Engineer: The target is a bacterial DNA-binding transcriptional regulator of the FadR family.

Target sequence: MEKKASSNKYYETILDWFKSQIMSGELKEGDTIPSERELATRFGVSRVPVREALRILEYIGIVSNTADGMTVQKVDIQLLNPKANFATDITMETIENLFEVRIFLESAAAYYAAKRRTDEDIRLMHESIHQMLEAIDSQSKDDEAIIKASHDFHFHVIEAAKNPVLSNMYRNLYDLLEISKQYTMKPTEVSDATVMDHEAILYKIESGNADEASRYMKFHLSRAMRKLNPEEE

Starting minibinder: DRLRDARRRLAEEYGSSRRDLRAFARYARFRLRRYNRRNGLPPFSDEEEDEFLIEALEAHARNPNFDEDIPEALIADFVRRKGR

Folding the sequences together gives this model.
């Protein structure tokens, strides 16, 4: 039985196929693209890598959901450089742009969390930091547990903001962040700085210092974004 | 207790928020425990932790606009003075 290929490999192929169709003119502005099911059949894959590729294309503005289905939008020619590794360049640029949106959303969430959090919210944030420390200190250094604990902290900050619109927007970003795992994570080397950042953010939230909570979240996410591409210092 | 009395005194003396001093004490305790774990040091007793927290609260109340909320040097100095 053949080992299933990683989703990263498959959605890069799907992205490159879209580049080819757009550059050749076979897909034009206003055209409806095949459904997730049809694309999954065409590429012989599950719908997961198809959905991931479509999320990236939608995020960067190449396609959009309309009443008639997903349609091709006006194409930014610079995203279609024929000499570049299209799938890799689009994915990394999408992840960087995603972090820019995260910075605004999560900094706003930290601001409102400082004003609106309950004692239960604070307890949950403390628990996520504790779980991260345990995962870091474990003999096996459980990378998945570190990543989960980090996500749980951010999720609890979002929930502490008590704004359902922010919560819904964050869930949409989270789906896209699953794609980024394949490109980004050496969490062991980042984990100590992450714990310090989380502890400081939690202090500002707990003390009710909304401006500082927002500023510390910005610093944390900005540092994380720079580590995605260390060559660009 | 000693920690509560210190927070009340510092709030009165410096005009500090009681909410902020409580949150800061919790944060300072996390920072001390993290320092010990990272350096393989045994945990301090509750009494020793409270001693550190009072020192940290006093430094914080005197200069609440630190660029760094708790300098690592403050923690290292306390640990050194306890002869660990």
């Amino acid at each position: 039985m053949e080992k299933k290929a990683s989703s990263n490999k498959y959605y890069e192929t799907i992205l490159d196929w879209f580049k080819s169709q757009i550059m050749s003119g076979e897909l034009k502005e206003g055209d409806t693209i095949p459904s997730e099911r049809e694309l999954a059949t065409r590429f012989g894959v599950s719908r997961v890598p198809v959905r991931e590729a479509l999320r990236i294309l939608e995020y960067i503005g190449i396609v959009s959901n309309t009443a008639d289905g997903m349609t091709v939008q006006k194409v930014d020619i610079q995203l279609l450089n024929p000499k570049a590794n299209f799938a890799t360049d689009i994915t990394m640029e999408t992840i960087e742009n995603l972090f820019e949106v995260r910075i605004f959303l999560e900094s706003a969430a930290a601001y409102y969390a400082a004003k609106r959090r309950t004692d239960e919210d604070i307890r949950l944030m403390h628990e996520s930091i504790h779980q991260m420390l345990e995962a870091i200190d474990s003999q096996s250094k459980d990378d998945e547990a570190i990543i989960k604990a980090s996500h749980d902290f951010h999720f609890h900050v979002i929930e502490a903001a008590k704004n359902p619109v922010l919560s819904n927007m964050y869930r949409n970003l989270y789906d896209l962040l699953e794609i980024s795992k394949q490109y980004t994570m050496k969490p062991t080397e980042v984990s100590d700085a992450t714990v310090m950042d989380h502890e400081a953010i939690l202090y500002k939230i707990e003390s009710g210092n909304a401006d500082e909570a927002s500023r510390y979240m910005k610093f944390h996410l900005s540092r994380a974004m720079r580590k995605l591409n260390p060559e660009e210092e | 207790d000693r920690l509560r009395d210190a927070r009340r005194r510092l709030a009165e003396e410096y005009g500090s928020s009681r909410r902020d001093l409580r949150a800061f004490a919790r944060y300072a305790r996390f920072r001390l425990r993290r320092y010990n774990r990272r350096n393989g040091l045994p945990p301090f007793s509750d009494e020793e932790e409270d001693e550190f927290l009072i020192e940290a609260l006093e430094a914080h109340a005197r200069n609440p606009n630190f660029d760094e909320d708790i300098p690592e040097a403050l923690i290292a100095d306390f640990v050194r003075r306890k002869g660990r």

Analyst: All structures and binding outcomes here are computed, not measured.

Engineer: Should the binder mutant Arg31Glu with Arg37Glu count as a gain of binding?

Analyst: No, it is predicted to lose heavily. Binder Arg31 only grazes target Met196 and Glu199, while Arg37 forms a salt bridge with target Asp137. The mutant has no reliable pose, perhaps because the new glutamates are repelled by this acidic surface.

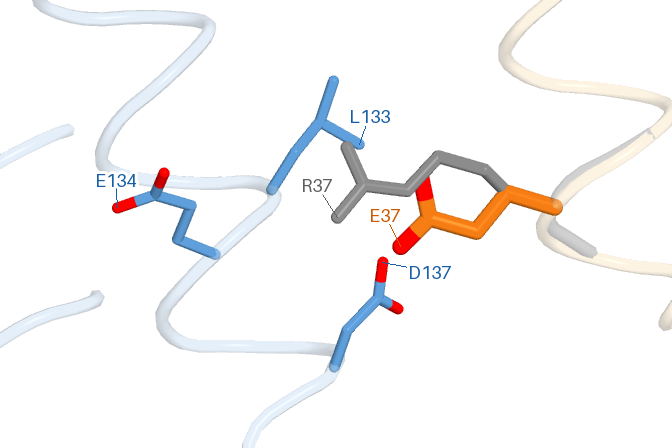
Arg37Glu overlaid on the parent pose, with the old side chain gray, the new one orange and target Leu133, Glu134 and Asp137 blue. Here and below, any dashes link polar atoms that lie close in one sampled model; the text goes by what most predictions agree on, which may be fewer bonds.

Engineer: Is Glu68Asp going to bind worse?

Analyst: Yes, worse, by prediction. Binder Glu68, in a loop, has no lasting contact. Aspartate forms a salt bridge with target Lys204 but approaches target Glu212, and binder Arg26 loses its hydrogen bond to target His126. Those costs may outweigh the added attraction.

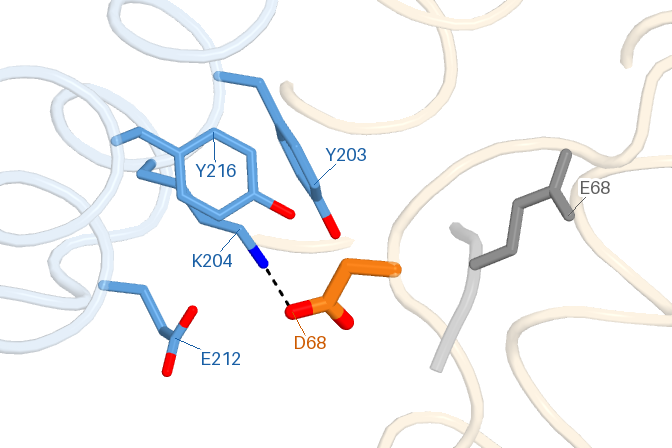
Glu68Asp near target Lys204 and Glu212, with the parent overlaid on the mutant pose.

Engineer: Gain, loss or no change from Ala23Met with Arg31Lys?

Analyst: A large predicted loss. Ala23, on the binder's second helix, nestles against target Tyr203, Glu206 and Ser207. The mutant cannot be placed reliably. Methionine may not fit there, though the lysine could also contribute.

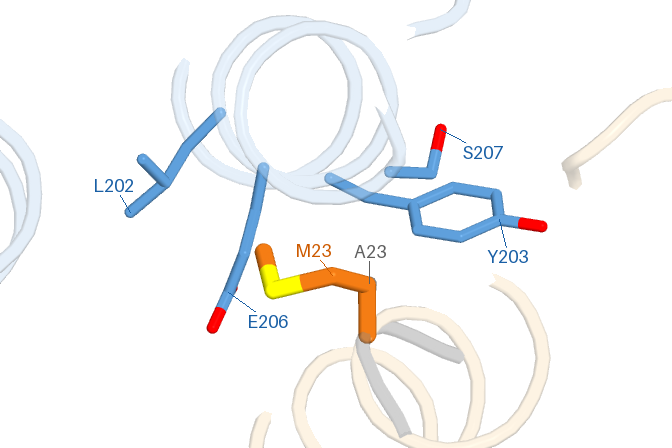
Ala23Met overlaid on the parent pose beside target Tyr203, Glu206 and Ser207.

Engineer: What would you expect from Tyr27Ile with Arg34Phe?

Analyst: Expect stronger binding, probably. Both lie on the second helix. Binder Phe34 trades arginine's hydrogen bond to the target Asp192 backbone for packing against Leu133, Asp192 and Met196, a partly nonpolar patch that plausibly suits a ring. Binder Ile27 still meets target Tyr203 but covers less surface than tyrosine. This pair alone cannot assign credit, and both enter the parent sequence.

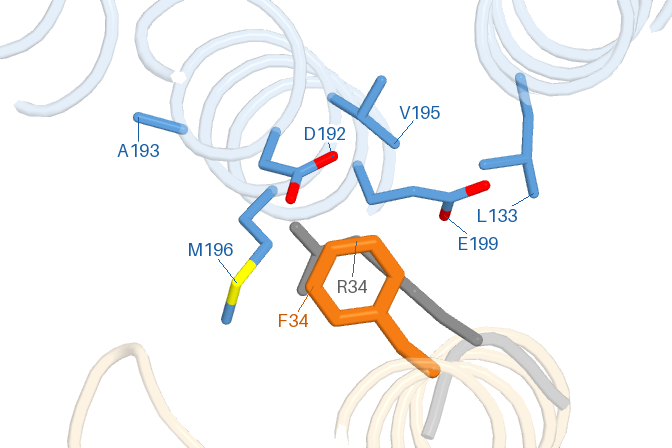
Arg34Phe among target Leu133, Asp192, Val195 and Met196.

Engineer: Rate Arg19Glu with Phe24Met as a modification.

Analyst: Very harmful, the prediction says. Binder Glu19 turns a repulsion from target Arg117 into a salt bridge, and Met24 meets target Tyr203 as phenylalanine does. The contacts don't explain the loss, though a flexible chain may replace a ring poorly.

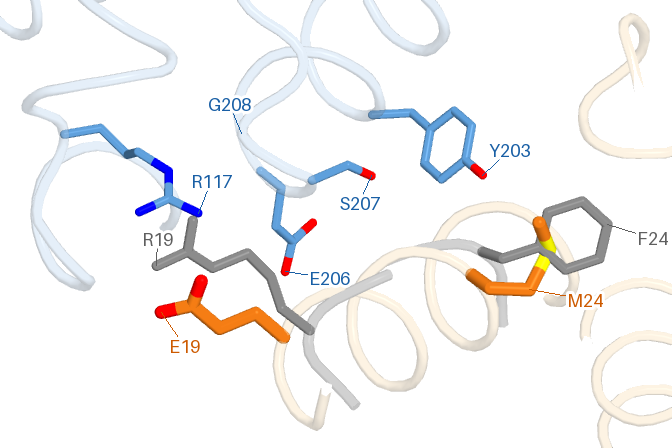
Arg19Glu and Phe24Met with target Arg117, Tyr203 and Ser207.

Engineer: Should Phe24Leu alone be considered a gain-of-binding mutant?

Analyst: No, modelled binding falls sharply. Leucine still touches target Tyr203, but binder Asp20 loses its hydrogen bond to that tyrosine and its contact with target Ser207. Together with the methionine result, this suggests the aromatic ring helps hold the region in place.

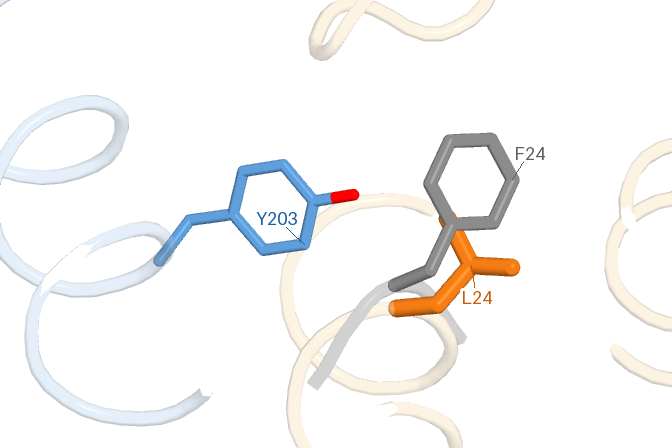
Phe24Leu beside target Tyr203.

Engineer: Will Glu68Phe bind worse?

Analyst: Yes, much worse, by prediction. In the current parent sequence, Glu68 rests against target Tyr216, whereas the mutant has no dependable pose. Since aspartate also loses, the loop may need both glutamate's length and its polarity.

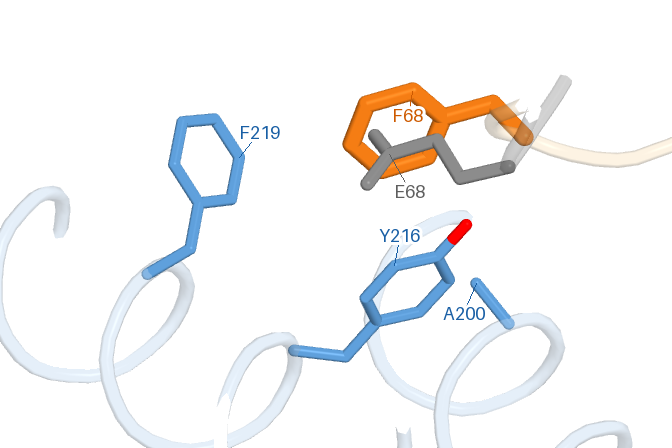
Glu68Phe near target Ala200, Tyr216 and Phe219.

Engineer: Gain, loss or no change from Ala23Ser with Arg37Phe?

Analyst: A large computed loss, with no clear binding position. Serine adds a hydroxyl where binder Ala23 meets target Tyr203, and phenylalanine cannot keep binder Arg37's salt bridges to target Asp137 and Asp192. Either could be responsible.

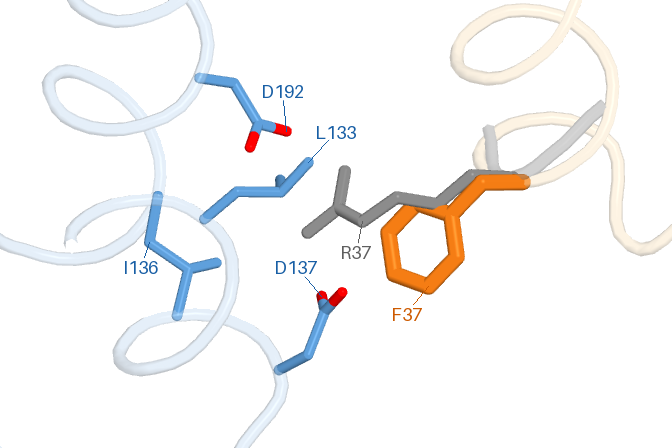
Arg37Phe overlaid on the parent pose near target Leu133, Asp137 and Asp192.

Engineer: What would you expect if Asp1Ser and Arg19Gln were applied?

Analyst: Expect stronger binding, and both join the parent sequence. Binder Arg19 sits near the similarly positive target Arg117. Neutral glutamine removes that repulsion and hydrogen bonds to the backbone of target Glu206 and Ser207. Binder Arg38 also gains a salt bridge to target Asp137. Binder position 1 has no stable contact either way, so glutamine is the likelier cause, though it is not isolated.

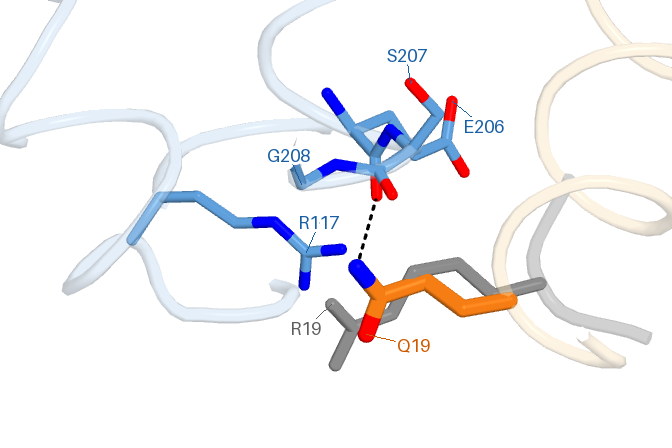
Arg19Gln beside target Arg117, Glu206 and Ser207.

Engineer: How do you rate Asp20Glu?

Analyst: Harmful to predicted binding. Glutamate keeps the hydrogen bond to target Tyr203 but loses aspartate's packing against target Ser207. The longer chain seems to fit less snugly, even though binder Gln19 gains a hydrogen bond to target Arg117.

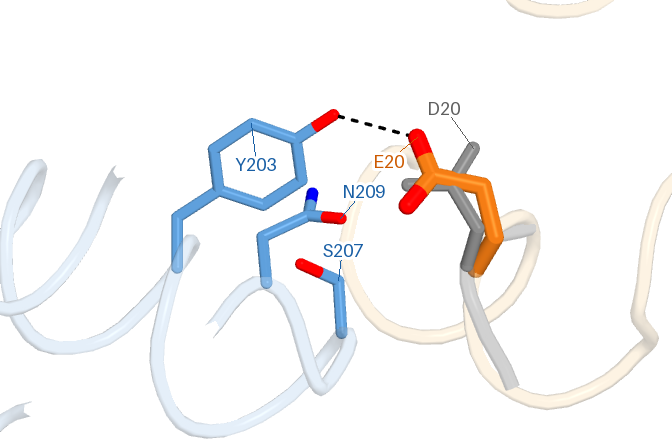
Asp20Glu beside target Tyr203 and Ser207.

Engineer: Does Ala23Gly with Asp67Leu count as a gain?

Analyst: No, predicted binding drops steeply, and no trustworthy pose emerges. Glycine removes the methyl group that meets target Tyr203 and may loosen the helix. Leucine cannot make the hydrogen bond from binder loop residue Asp67 to target Tyr216. Their effects can't be separated.

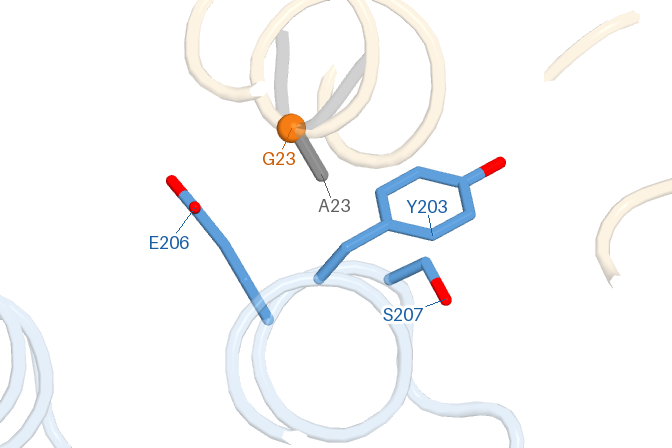
Ala23Gly overlaid on the parent pose beside target Tyr203, Glu206 and Ser207.

Engineer: Is Ala23His by itself going to bind worse?

Analyst: Yes, far worse in the model, with no settled pose. This isolates binder position 23: the space against target Tyr203, Glu206 and Ser207 apparently accepts a methyl group but not a ring.

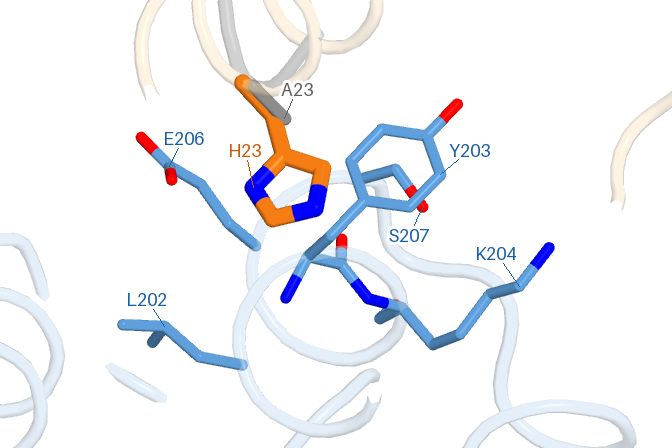
Ala23His overlaid on the parent pose among target Tyr203, Glu206 and Ser207.

Engineer: Gain, loss or no change from Ala23Ile with Phe66Ile?

Analyst: A large predicted loss, without a reliable pose. Branched isoleucine may crowd alanine's site. The binder's loop also gives up the Phe66 ring, which lies against target Ala200, Tyr203, Lys204 and Tyr216, so both may matter.

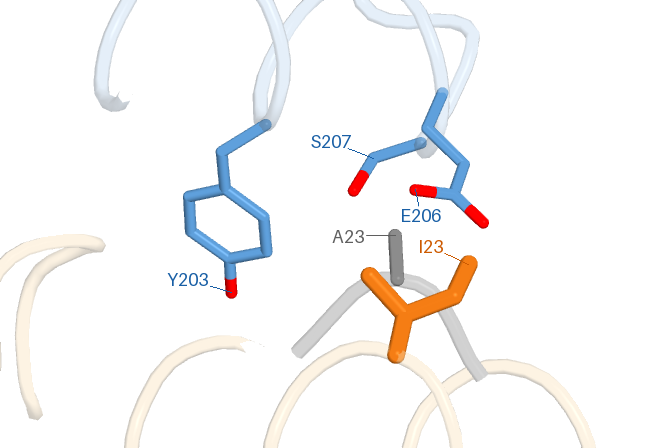
Ala23Ile beside target Tyr203, Glu206 and Ser207.

Engineer: What would you expect from Ile27Phe with Phe34Arg?

Analyst: Expect weaker binding, likely. Binder Phe27 adds contact with target Ala200. Binder Arg34 forms salt bridges with target Asp137 and Asp192 but leaves Met196, while binder Arg38 loses its bridge to Asp137. The arginines may compete for the same acids while sacrificing nonpolar packing.

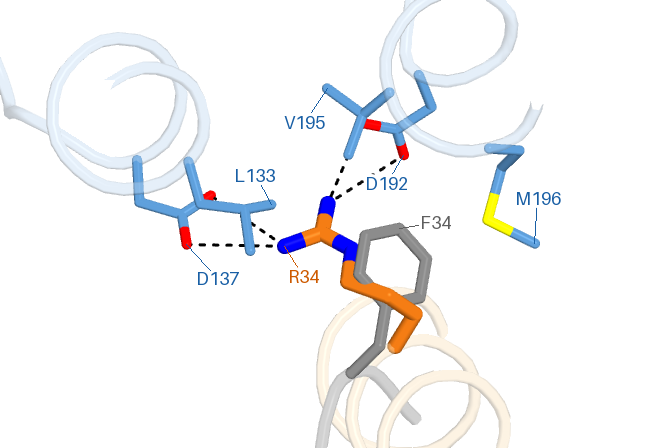
Phe34Arg near target Leu133, Asp137, Asp192 and Met196.

Engineer: Rate Ile27Tyr on its own.

Analyst: Beneficial, by prediction, and it enters the parent sequence. The restored tyrosine keeps isoleucine's contacts with target Glu199 and Tyr203 and adds Ala200, while binder Phe34 now reaches target Val195. A ring probably fills this surface better, which suggests Phe34 drives the earlier gain from Tyr27Ile with Arg34Phe.

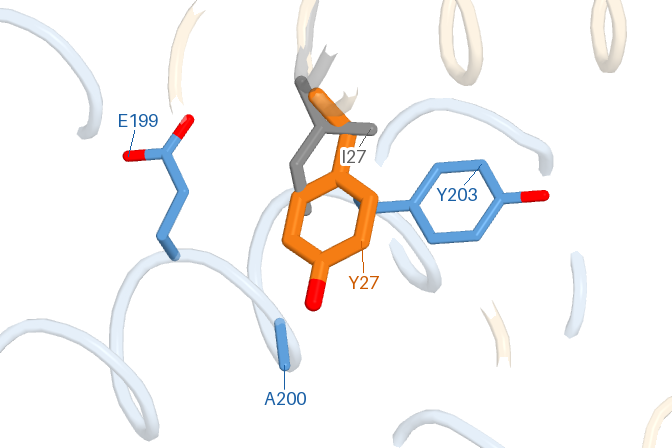
Ile27Tyr against target Glu199, Ala200 and Tyr203.

Engineer: Should Asp20Gln with Arg37Ile be considered a gain?

Analyst: No, computed binding is far weaker. Binder Gln20 still touches target Ser207 but loses the hydrogen bond to Tyr203. Binder Ile37 merely brushes target Asp137, giving up the salt bridges to it and Asp192. Losing either polar anchor could account for this.

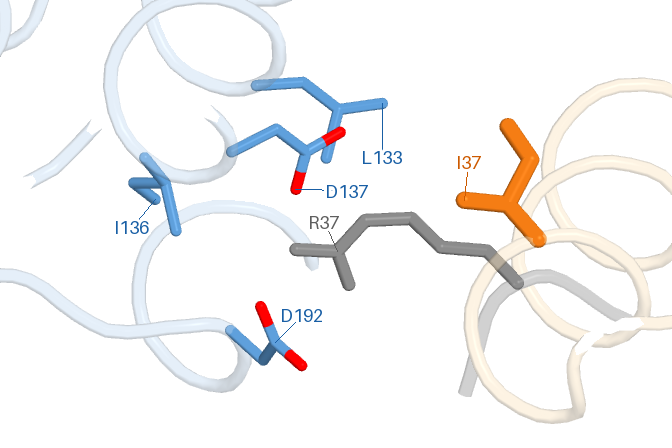
Arg37Ile near target Leu133, Asp137 and Asp192.

Engineer: Is Phe34Arg with Asp69Glu going to bind worse?

Analyst: Yes, it is predicted to be much worse. Binder Arg34 trades packing against target Val195 and Met196 for salt bridges. In the binder's loop, Asp69 touches target Tyr203, pairs with Lys204 and hydrogen bonds to Tyr216, whereas the longer glutamate only skims Tyr216. Both mutations plausibly contribute.

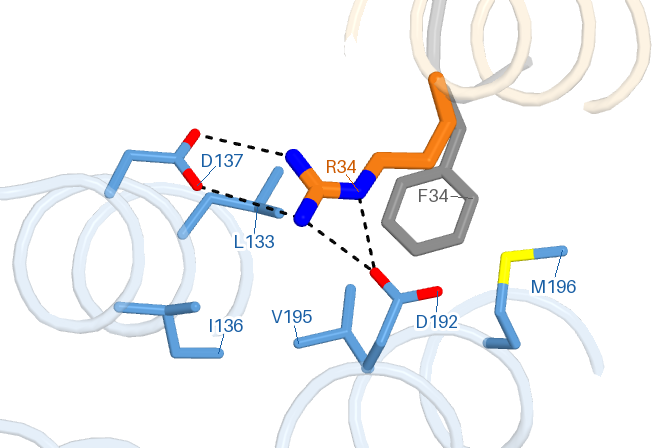
Phe34Arg among target Asp137, Asp192, Val195 and Met196.

Engineer: Which design is best overall?

Analyst: The one carrying Asp1Ser, Arg19Gln and Arg34Phe, predicted to bind far better than the start: SRLRDARRRLAEEYGSSRQDLRAFARYARFRLRFYNRRNGLPPFSDEEEDEFLIEALEAHARNPNFDEDIPEALIADFVRRKGR

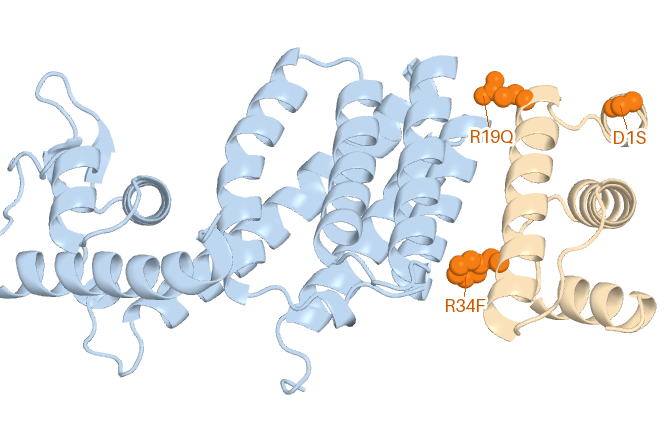
The final complex, with the target pale blue, the binder pale orange and side chains that differ from the start as orange spheres.

Engineer: What does this target want from a binder?

Analyst: The predictions favor a helix fitted closely around target Tyr203, with a short hydrogen-bonding aspartate at binder position 20, alanine at 23 and aromatic rings at 24 and 27. Neutral glutamine appears to suit binder position 19. Binder Arg26 holds target His126 and Glu206, though no mutant tests it. Further along, the predictions favor binder Phe34 on the patch around target Leu133 and Met196, and a positive Arg37 facing target Asp137 and Asp192. From the binder's loop, Asp69 engages target Lys204 and Tyr216.

They argue against replacing binder Ala23, where every substitution comes with an unreliable pose, although only histidine is tried alone. They also disfavor lengthening binder Asp20, removing the Phe24 ring or swapping Glu68 for aspartate or phenylalanine. Paired mutations give less direct warnings against losing binder Arg37 or altering loop positions 66, 67 and 69. A new salt bridge is not enough here, since several mutants gain one and are still predicted to bind worse.